# A nanobody against a MIF4G domain-containing protein, step by step

Our target is a MIF4G domain-containing protein from Rhabditida, and this sequence may be only one domain of it: MSSISQYFDCRDRLRADHFRMWISFLSFVADLYANIGGGKDGELVNFVFQVFDYLLRAPILETLKIEELESLISALLSVGYDLERECPDQLALLKDLIRDAFIDVSEPWARKMILLLLELGASGWKLPAEANEYYFQQTTN

The binder is a nanobody, numbered like the target, straight along the chain; we start from this sequence: EVQLVESGGGVVQPGGSLRLSCVASRIIISGYSMAWYRQTPGNQRDWLATIMKIGITIYADSVKGRFTVSRDNAKNTVYLQMNSLRPEDTALYYCRDLDNDYWGQGTLVTVSS

Structure prediction before any mutation:
């Protein structure tokens, strides 16, 4: 937990200067929550929400990289159901944040990816059938 | 020097179909998210479709249901299957690596009777 806190405290520097480590960190936080849950006192679930809050607000929202949005999509596919069961009030706030980010983002491809985050919440954390076919094929490689 | 080379453009009648190809060199496309754009004279390039490195596809509303993006990792190639083509689909079509911001030089699609 202290390592996660240290990486997150350096998030601006990691994102700017060590982007591969930043993307690996995003994946690690989601994977850890998926395997061990929220941790003591909900500590890990709070980091999951902090990552979304950081990425989906100005000024970071204005410069989002596609790999960051892919990490958010992958995270919700993996743990969205668990978050909804464990943290329904925080997840409701996250859905409001995603909705605001959809309104505010300028890049059309990013807007569609943020729309996909909203749709996952509405569909029980499943991809649409057409997207699911492609995603399923890629994950077997 | 990364290169993205589009091909498969041509002249087609309204309602027709075309498949565009984008062959990459000096990068391995399976590690990146690849997109298609189009441009008409005097306008900015419009985003059409993306295939993410994780395999998820997304589309602009103007082409959803008519266009399909896919890739063949063995051929290091991204495709855009275009069906039910309309005159307003006439444009120069570009492939783009969204992660590294590389662009191809474009392939022309003309839809006219």

Nobody has measured how tightly any of these designs bind; the structures and the outcomes alike are computed.

## Where CDR1 meets CDR2

Step one makes two mutations, S33G in CDR1 and M52Q in CDR2. Predicted binding is far weaker, so the starting design remains the incumbent. There, S33 rests against the target's I66 and hydrogen-bonds to E70, while M52 lies against E70, I73 and M113. The model can't settle where G33 or Q52 goes, so there are no new contacts to compare. One plausible reason is that glutamine brings a polar group to a spot lined partly by the greasy I73 and M113.

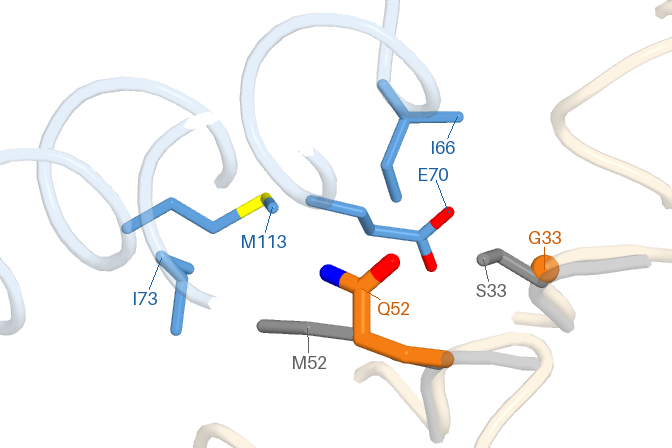
M52Q and S33G, laid onto the earlier design's pose, with old side chains in gray, new ones in orange and the target's I66, E70, I73 and M113 in blue. Dashes in these pictures mark polar contacts in a single prediction; the description keeps to bonds found in a majority of the models.

## CDR3 beside I66 and W109

Step two is a single mutation in CDR3, L98R. The prediction is weaker binding, and the incumbent stays. L98 sits between two target residues, I66 and W109. R98 keeps I66 but loses W109, and the whole binder shifts on the target. A charged side chain probably suits this greasy patch less well than leucine does.

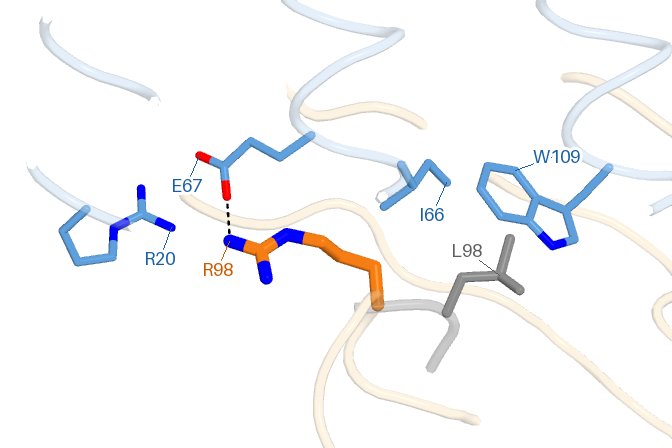
L98R, with the target's R20, I66, E67 and W109.

Step three stays with L98 but adds a CDR2 position: I58F and L98M. Here predicted binding is stronger, and this design becomes the new incumbent. I58 touches K112 and M113 on the target; F58 touches both and reaches L116 as well. M98 holds the same two neighbours as L98, I66 and W109. Nearby, K53 now forms a salt bridge with E70 while losing its backbone hydrogen bond to that residue. The larger aromatic ring may help by covering more greasy surface, but the two mutations arrive together, so neither can claim the gain.

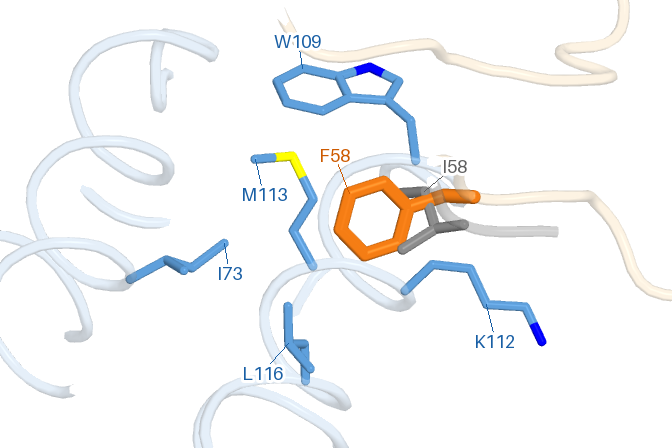
I58F, with the target's I73, W109, K112, M113 and L116.

## Along CDR2

Step four changes three CDR2 residues, M52L, K53R and F58I. Predicted binding is weaker than the incumbent's, and none of the three is kept. That is a puzzle, because much of the contact picture looks healthy. L52 gives up I73 but gains I66 and M113, and R53 keeps the salt bridges K53 makes with E67 and E70. The visible cost is at 58, where isoleucine no longer reaches L116, perhaps because it is smaller than phenylalanine. Whether that is enough to explain the drop, the contacts don't say.

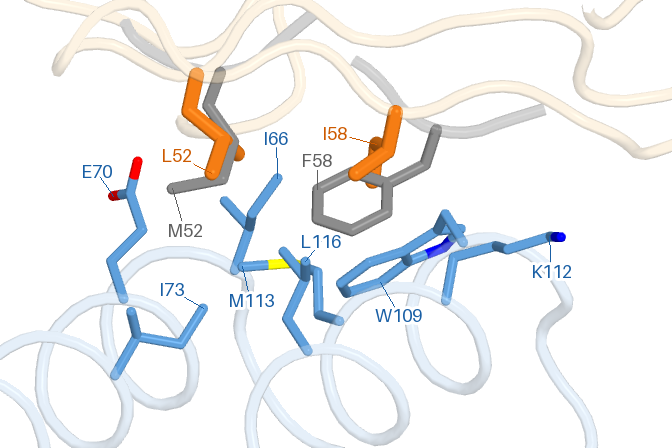
F58I and M52L, with the target's I66, E70, I73, W109, K112, M113 and L116.

Step five combines I51M and Y59M in CDR2 with R96Y in CDR3. The model expects weaker binding, and the incumbent holds. I51 leans on the target's Y134, and M51 loses that contact. Y59 only grazes K112, and M59 does the same. Position 96 has no steady contact with the target before or after. The lost touch on Y134 is the one visible change, and it may be only part of the story.

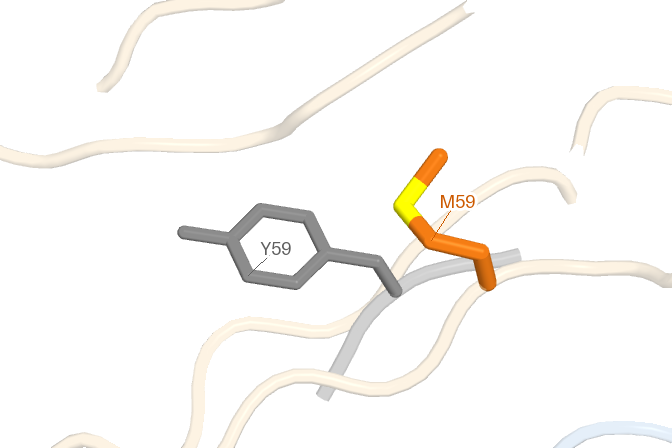
Y59M, with no target residue close enough to be drawn.

## Back to CDR1, with partners elsewhere

Step six pairs S33K in CDR1 with R96Q in CDR3. Predicted binding falls a long way, and the incumbent stays. S33 is the small residue that touches I66 and hydrogen-bonds to E70, whereas R96 has no steady target contact to lose. Neither new side chain gets a clear position in the model. Lysine is much bulkier than serine, and may simply be too large for this spot.

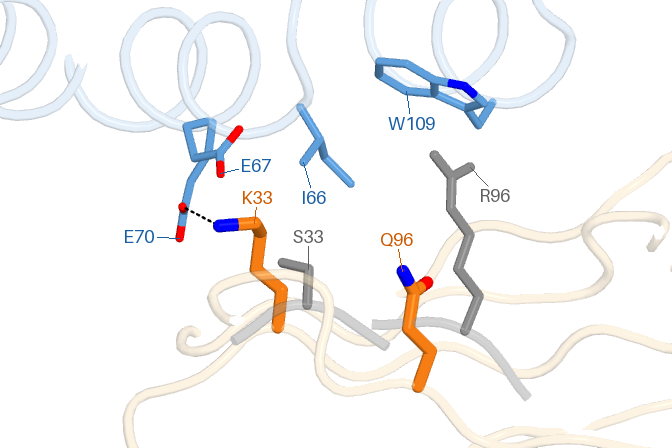
S33K and R96Q, with the target's I66, E67, E70 and W109.

Step seven returns to CDR2 with G55L and F58Y. This design, too, is predicted to bind far more weakly, and it is dropped. G55 grazes the target's Y134, and L55 finds no steady contact at all. Y58 keeps K112 and M113 but loses L116. The binder also shifts: M52 loses I73, K53 loses its salt bridge with E67, and I56 loses L116. Tyrosine's polar hydroxyl may sit poorly where phenylalanine meets greasy residues, though G55L could be to blame just as well.

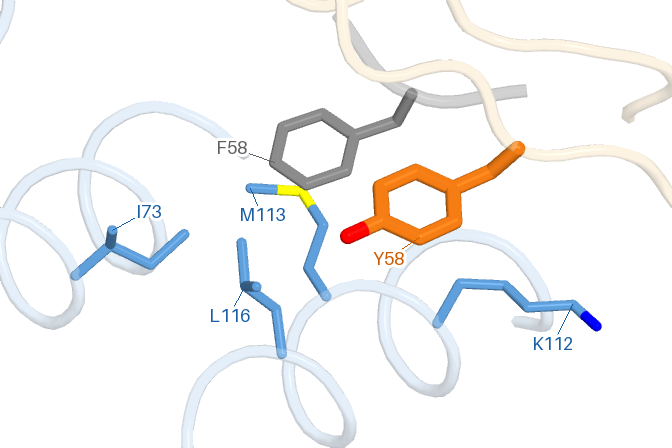
F58Y, with the target's I73, K112, M113 and L116.

Step eight tries S33K again, now alongside G55M. The computed outcome is again far weaker binding, and the incumbent is unchanged. Neither K33 nor M55 is placed clearly, so the contacts offer no explanation. Still, K33 has now appeared with two different partners and done badly both times. That fits the idea that it is too bulky here, without proving it.

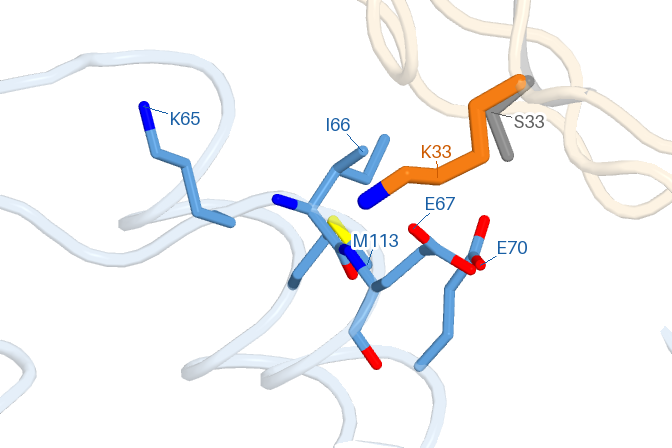
S33K, laid onto the earlier design's pose, with the target's K65, I66, E67, E70 and M113.

## The far end of CDR2

Step nine is one mutation on its own, Y59G. Predicted binding is weaker, and Y59 stays in the incumbent. The direct contacts hardly account for it: Y59 grazes K112, and G59 grazes both K112 and Y135. What does change is the overall placement, which shifts. Glycine is the most flexible residue, so it may loosen this stretch of the binder.

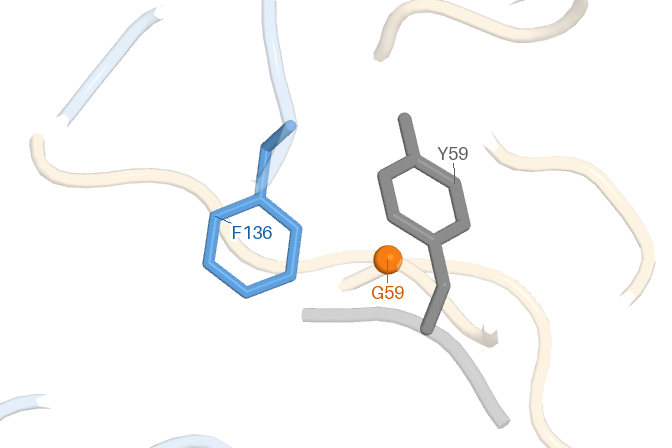
Y59G, with the target's F136.

Step ten swaps three greasy residues for other greasy ones, I54V, I56L and F58M. The prediction barely moves, and the incumbent is kept. There are losses on paper. L56 only grazes L116 and A131, where I56 sits firmly against L116 and L127. M58 holds K112 and M113 but not L116, and M52 loses I73 as the binder shifts. Perhaps the level result reflects that all three positions keep their greasy character.

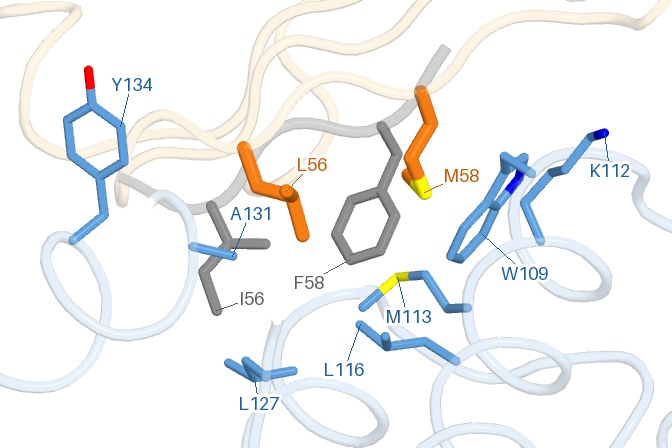
F58M and I56L, with the target's W109, K112, M113, L116, L127, A131 and Y134.

Step eleven works on three neighbours in a row, G55S, I56T and T57I. Weaker binding is predicted, and the incumbent survives. Two of the new residues actually gain contacts: S55 meets the target's Y135, and I57 meets Y134. Between them, T56 does no more than graze L127 and Y135, and loses L116. Threonine is more polar than isoleucine, which may make it a poorer partner for those leucines. With three mutations at once, that remains a suspicion.

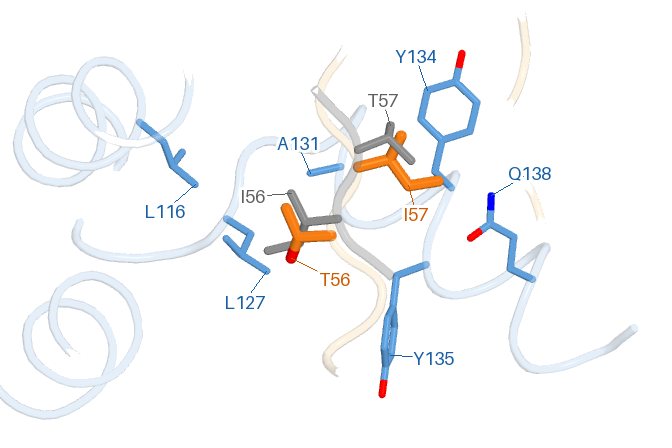
I56T and T57I, with the target's L116, L127, A131, Y134, Y135 and Q138.

Step twelve joins S33T in CDR1 to F58Y and Y59N in CDR2. Predicted binding is much weaker, and nothing is carried forward. T33 keeps both of serine's contacts, with I66 and E70, and N59 grazes K112 just as Y59 does. Position 58 changes most, with Y58 holding only K112 and losing M113 and L116. The binder shifts as well: M52 leaves E70 and I73 for L116, and K53 loses its salt bridge with E67. The polar hydroxyl on Y58 is again a reasonable suspect, though not an isolated one.

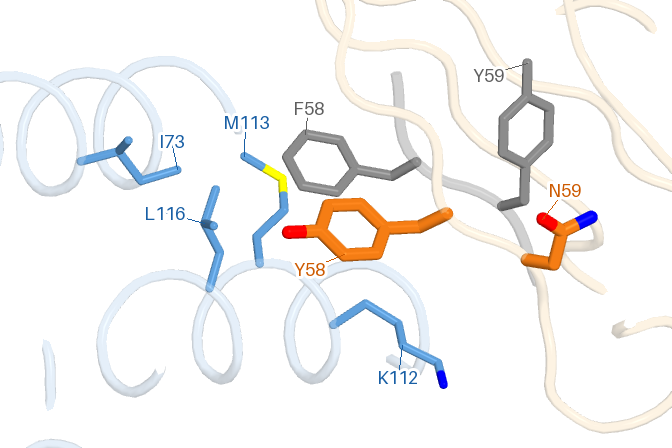
F58Y and Y59N, with the target's I73, K112, M113 and L116.

## CDR2 and CDR3 together

Step thirteen puts T57L and F58Y in CDR2 together with D99I in CDR3. The model predicts far weaker binding, and the incumbent remains. T57 has no steady target contact, while D99 lies against E67, with the like charges of E67 and E70 close by. None of the three new side chains is placed clearly, so the contacts can't tell us which one hurts. F58Y has now fared badly in three different combinations.

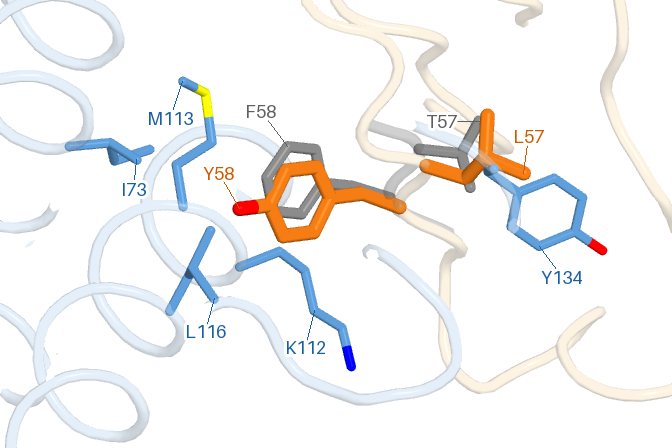
F58Y and T57L, with the target's I73, K112, M113, L116 and Y134.

Step fourteen combines M52F, F58I and D99R. Predicted binding drops steeply, and the incumbent stays put. On charge alone, R99 ought to be welcome beside the target's E67 and E70, so the result is a caution against reasoning from charge alone. The model gives no clear position to any of the three, and the cause stays open.

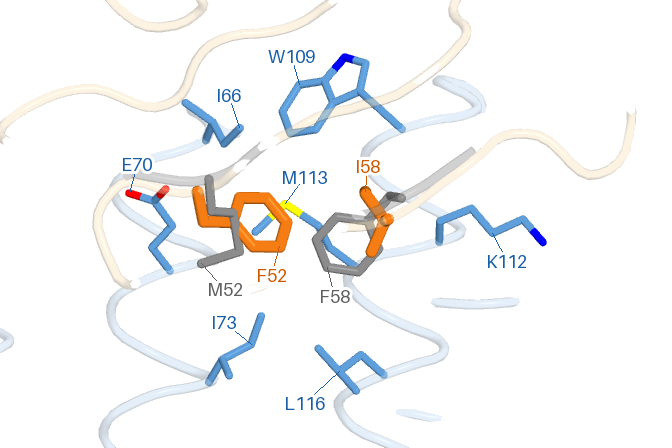
M52F and F58I, with the target's I66, E70, I73, W109, K112, M113 and L116.

## The tip of CDR2

Step fifteen is G55K by itself. Predicted binding is essentially level, so the incumbent keeps its glycine. K55 grazes Y134, as G55 does, and adds a light touch on Q138, while I56 loses its contact with L116. With contacts this light at position 55, there may be little to win or lose.

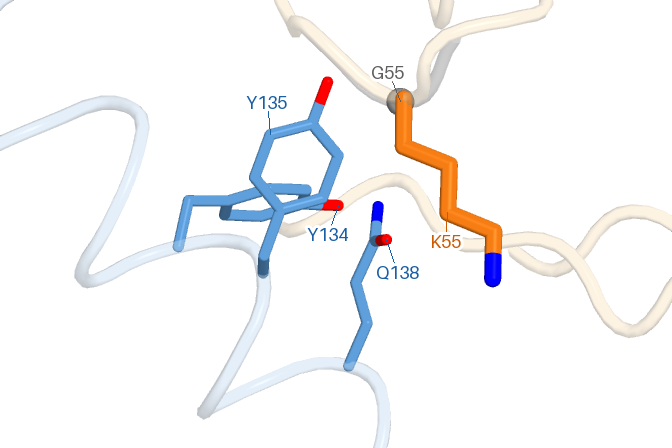
G55K, with the target's Y134, Y135 and Q138.

Step sixteen is another single mutation, I54D. This one is predicted to bind more weakly, and I54 is retained. I54 has no steady target contact in the incumbent, and D54 merely grazes Y135. The telling change is next door, where K53 loses its salt bridge with E67. A negative charge beside that lysine may compete for it.

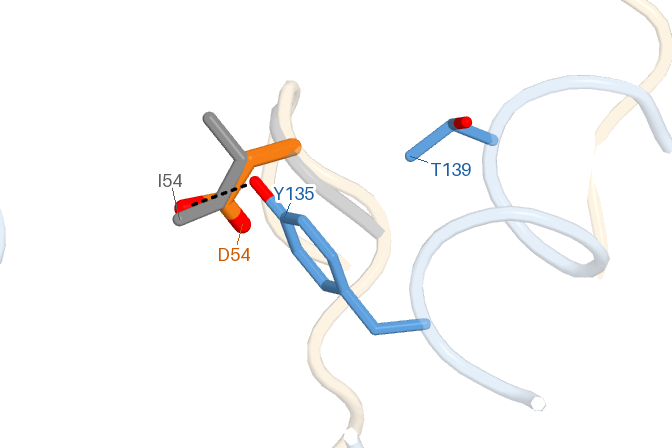
I54D, with the target's Y135 and T139.

Step seventeen takes M52L alone. Predicted binding is stronger, and M52L joins the incumbent. M52 touches E70 and I73; L52 gives up I73, keeps E70, and gains I66 and M113. Leucine's greasy side chain seems well matched to those last two. These are the same contacts L52 makes in step four, so the trouble there more likely comes from K53R, F58I or the combination.

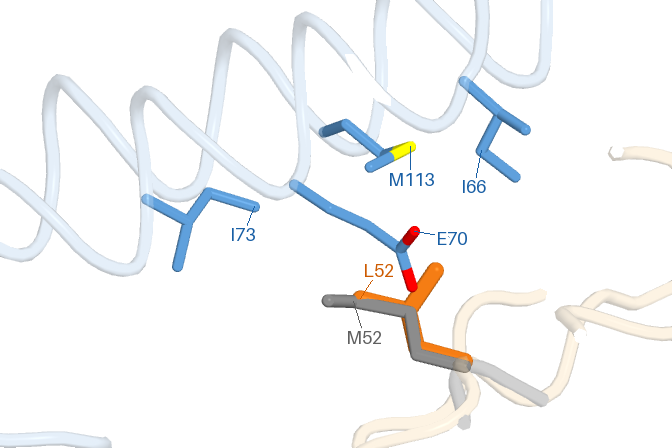
M52L, with the target's I66, E70, I73 and M113.

## All three loops around E67 and E70

Step eighteen makes one mutation in each CDR, S33A, I54T and D99N. Predicted binding is stronger again, and all three are carried forward. The gain comes despite lost contacts. A33 keeps I66 but gives up the hydrogen bond to E70, T54 no longer touches Y135, K53 loses its salt bridge with E70, and I56 loses L116. N99, however, still rests against E67 without setting a negative charge beside E67 and E70. Relief from that repulsion may be what helps, though the three mutations are never separated.

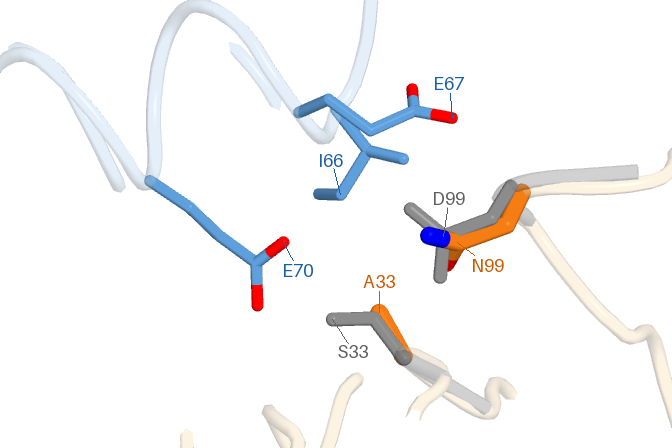
D99N and S33A, with the target's I66, E67 and E70.

That makes this the best design overall, predicted to bind far more strongly than the starting one. It carries S33A, M52L, I54T, I58F, L98M and D99N: EVQLVESGGGVVQPGGSLRLSCVASRIIISGYAMAWYRQTPGNQRDWLATILKTGITFYADSVKGRFTVSRDNAKNTVYLQMNSLRPEDTALYYCRDMNNDYWGQGTLVTVSS

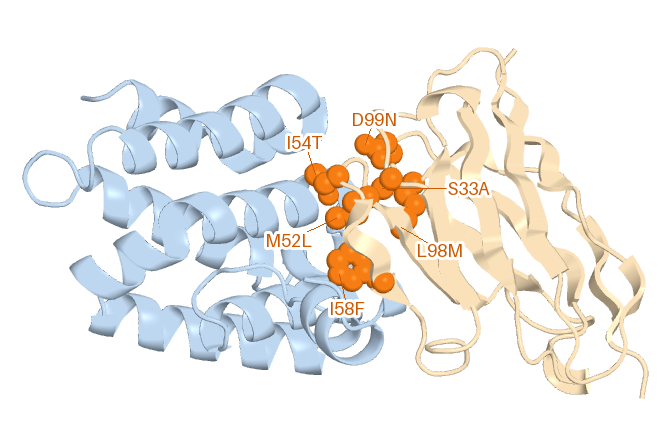
The whole final complex, target in pale blue and binder in pale orange, with the side chains that differ from the start as orange spheres.

## What this target wants from a binder

The predictions favor a greasy centre. Position 52 has the clearest lesson, because M52L helps on its own: leucine, set among I66, E70 and M113. At 58 they favor phenylalanine against K112, M113 and L116. Methionine comes out level in company, while tyrosine does badly in every combination tried. At 98, a greasy side chain suits I66 and W109, and arginine alone is predicted to hurt. Position 56 also seems to want a greasy residue facing L127.

Around the target's E67 and E70, the advice is more tentative. At 99, neutral, polar asparagine appears in a better design, while isoleucine and arginine appear only in much weaker ones, so removing the negative charge is not enough by itself. At 33, small alanine is the favored choice, and lysine is best avoided, though neither is tested alone.

Toward the edge, position 55 tolerates lysine, 54 is better without aspartate, and 59 is better left as tyrosine than turned into glycine. Two framework residues never change: W47, against P108, W109 and K112, and D61, in a salt bridge with K112. Their contacts are a sensible thing to preserve, even though no step tests them.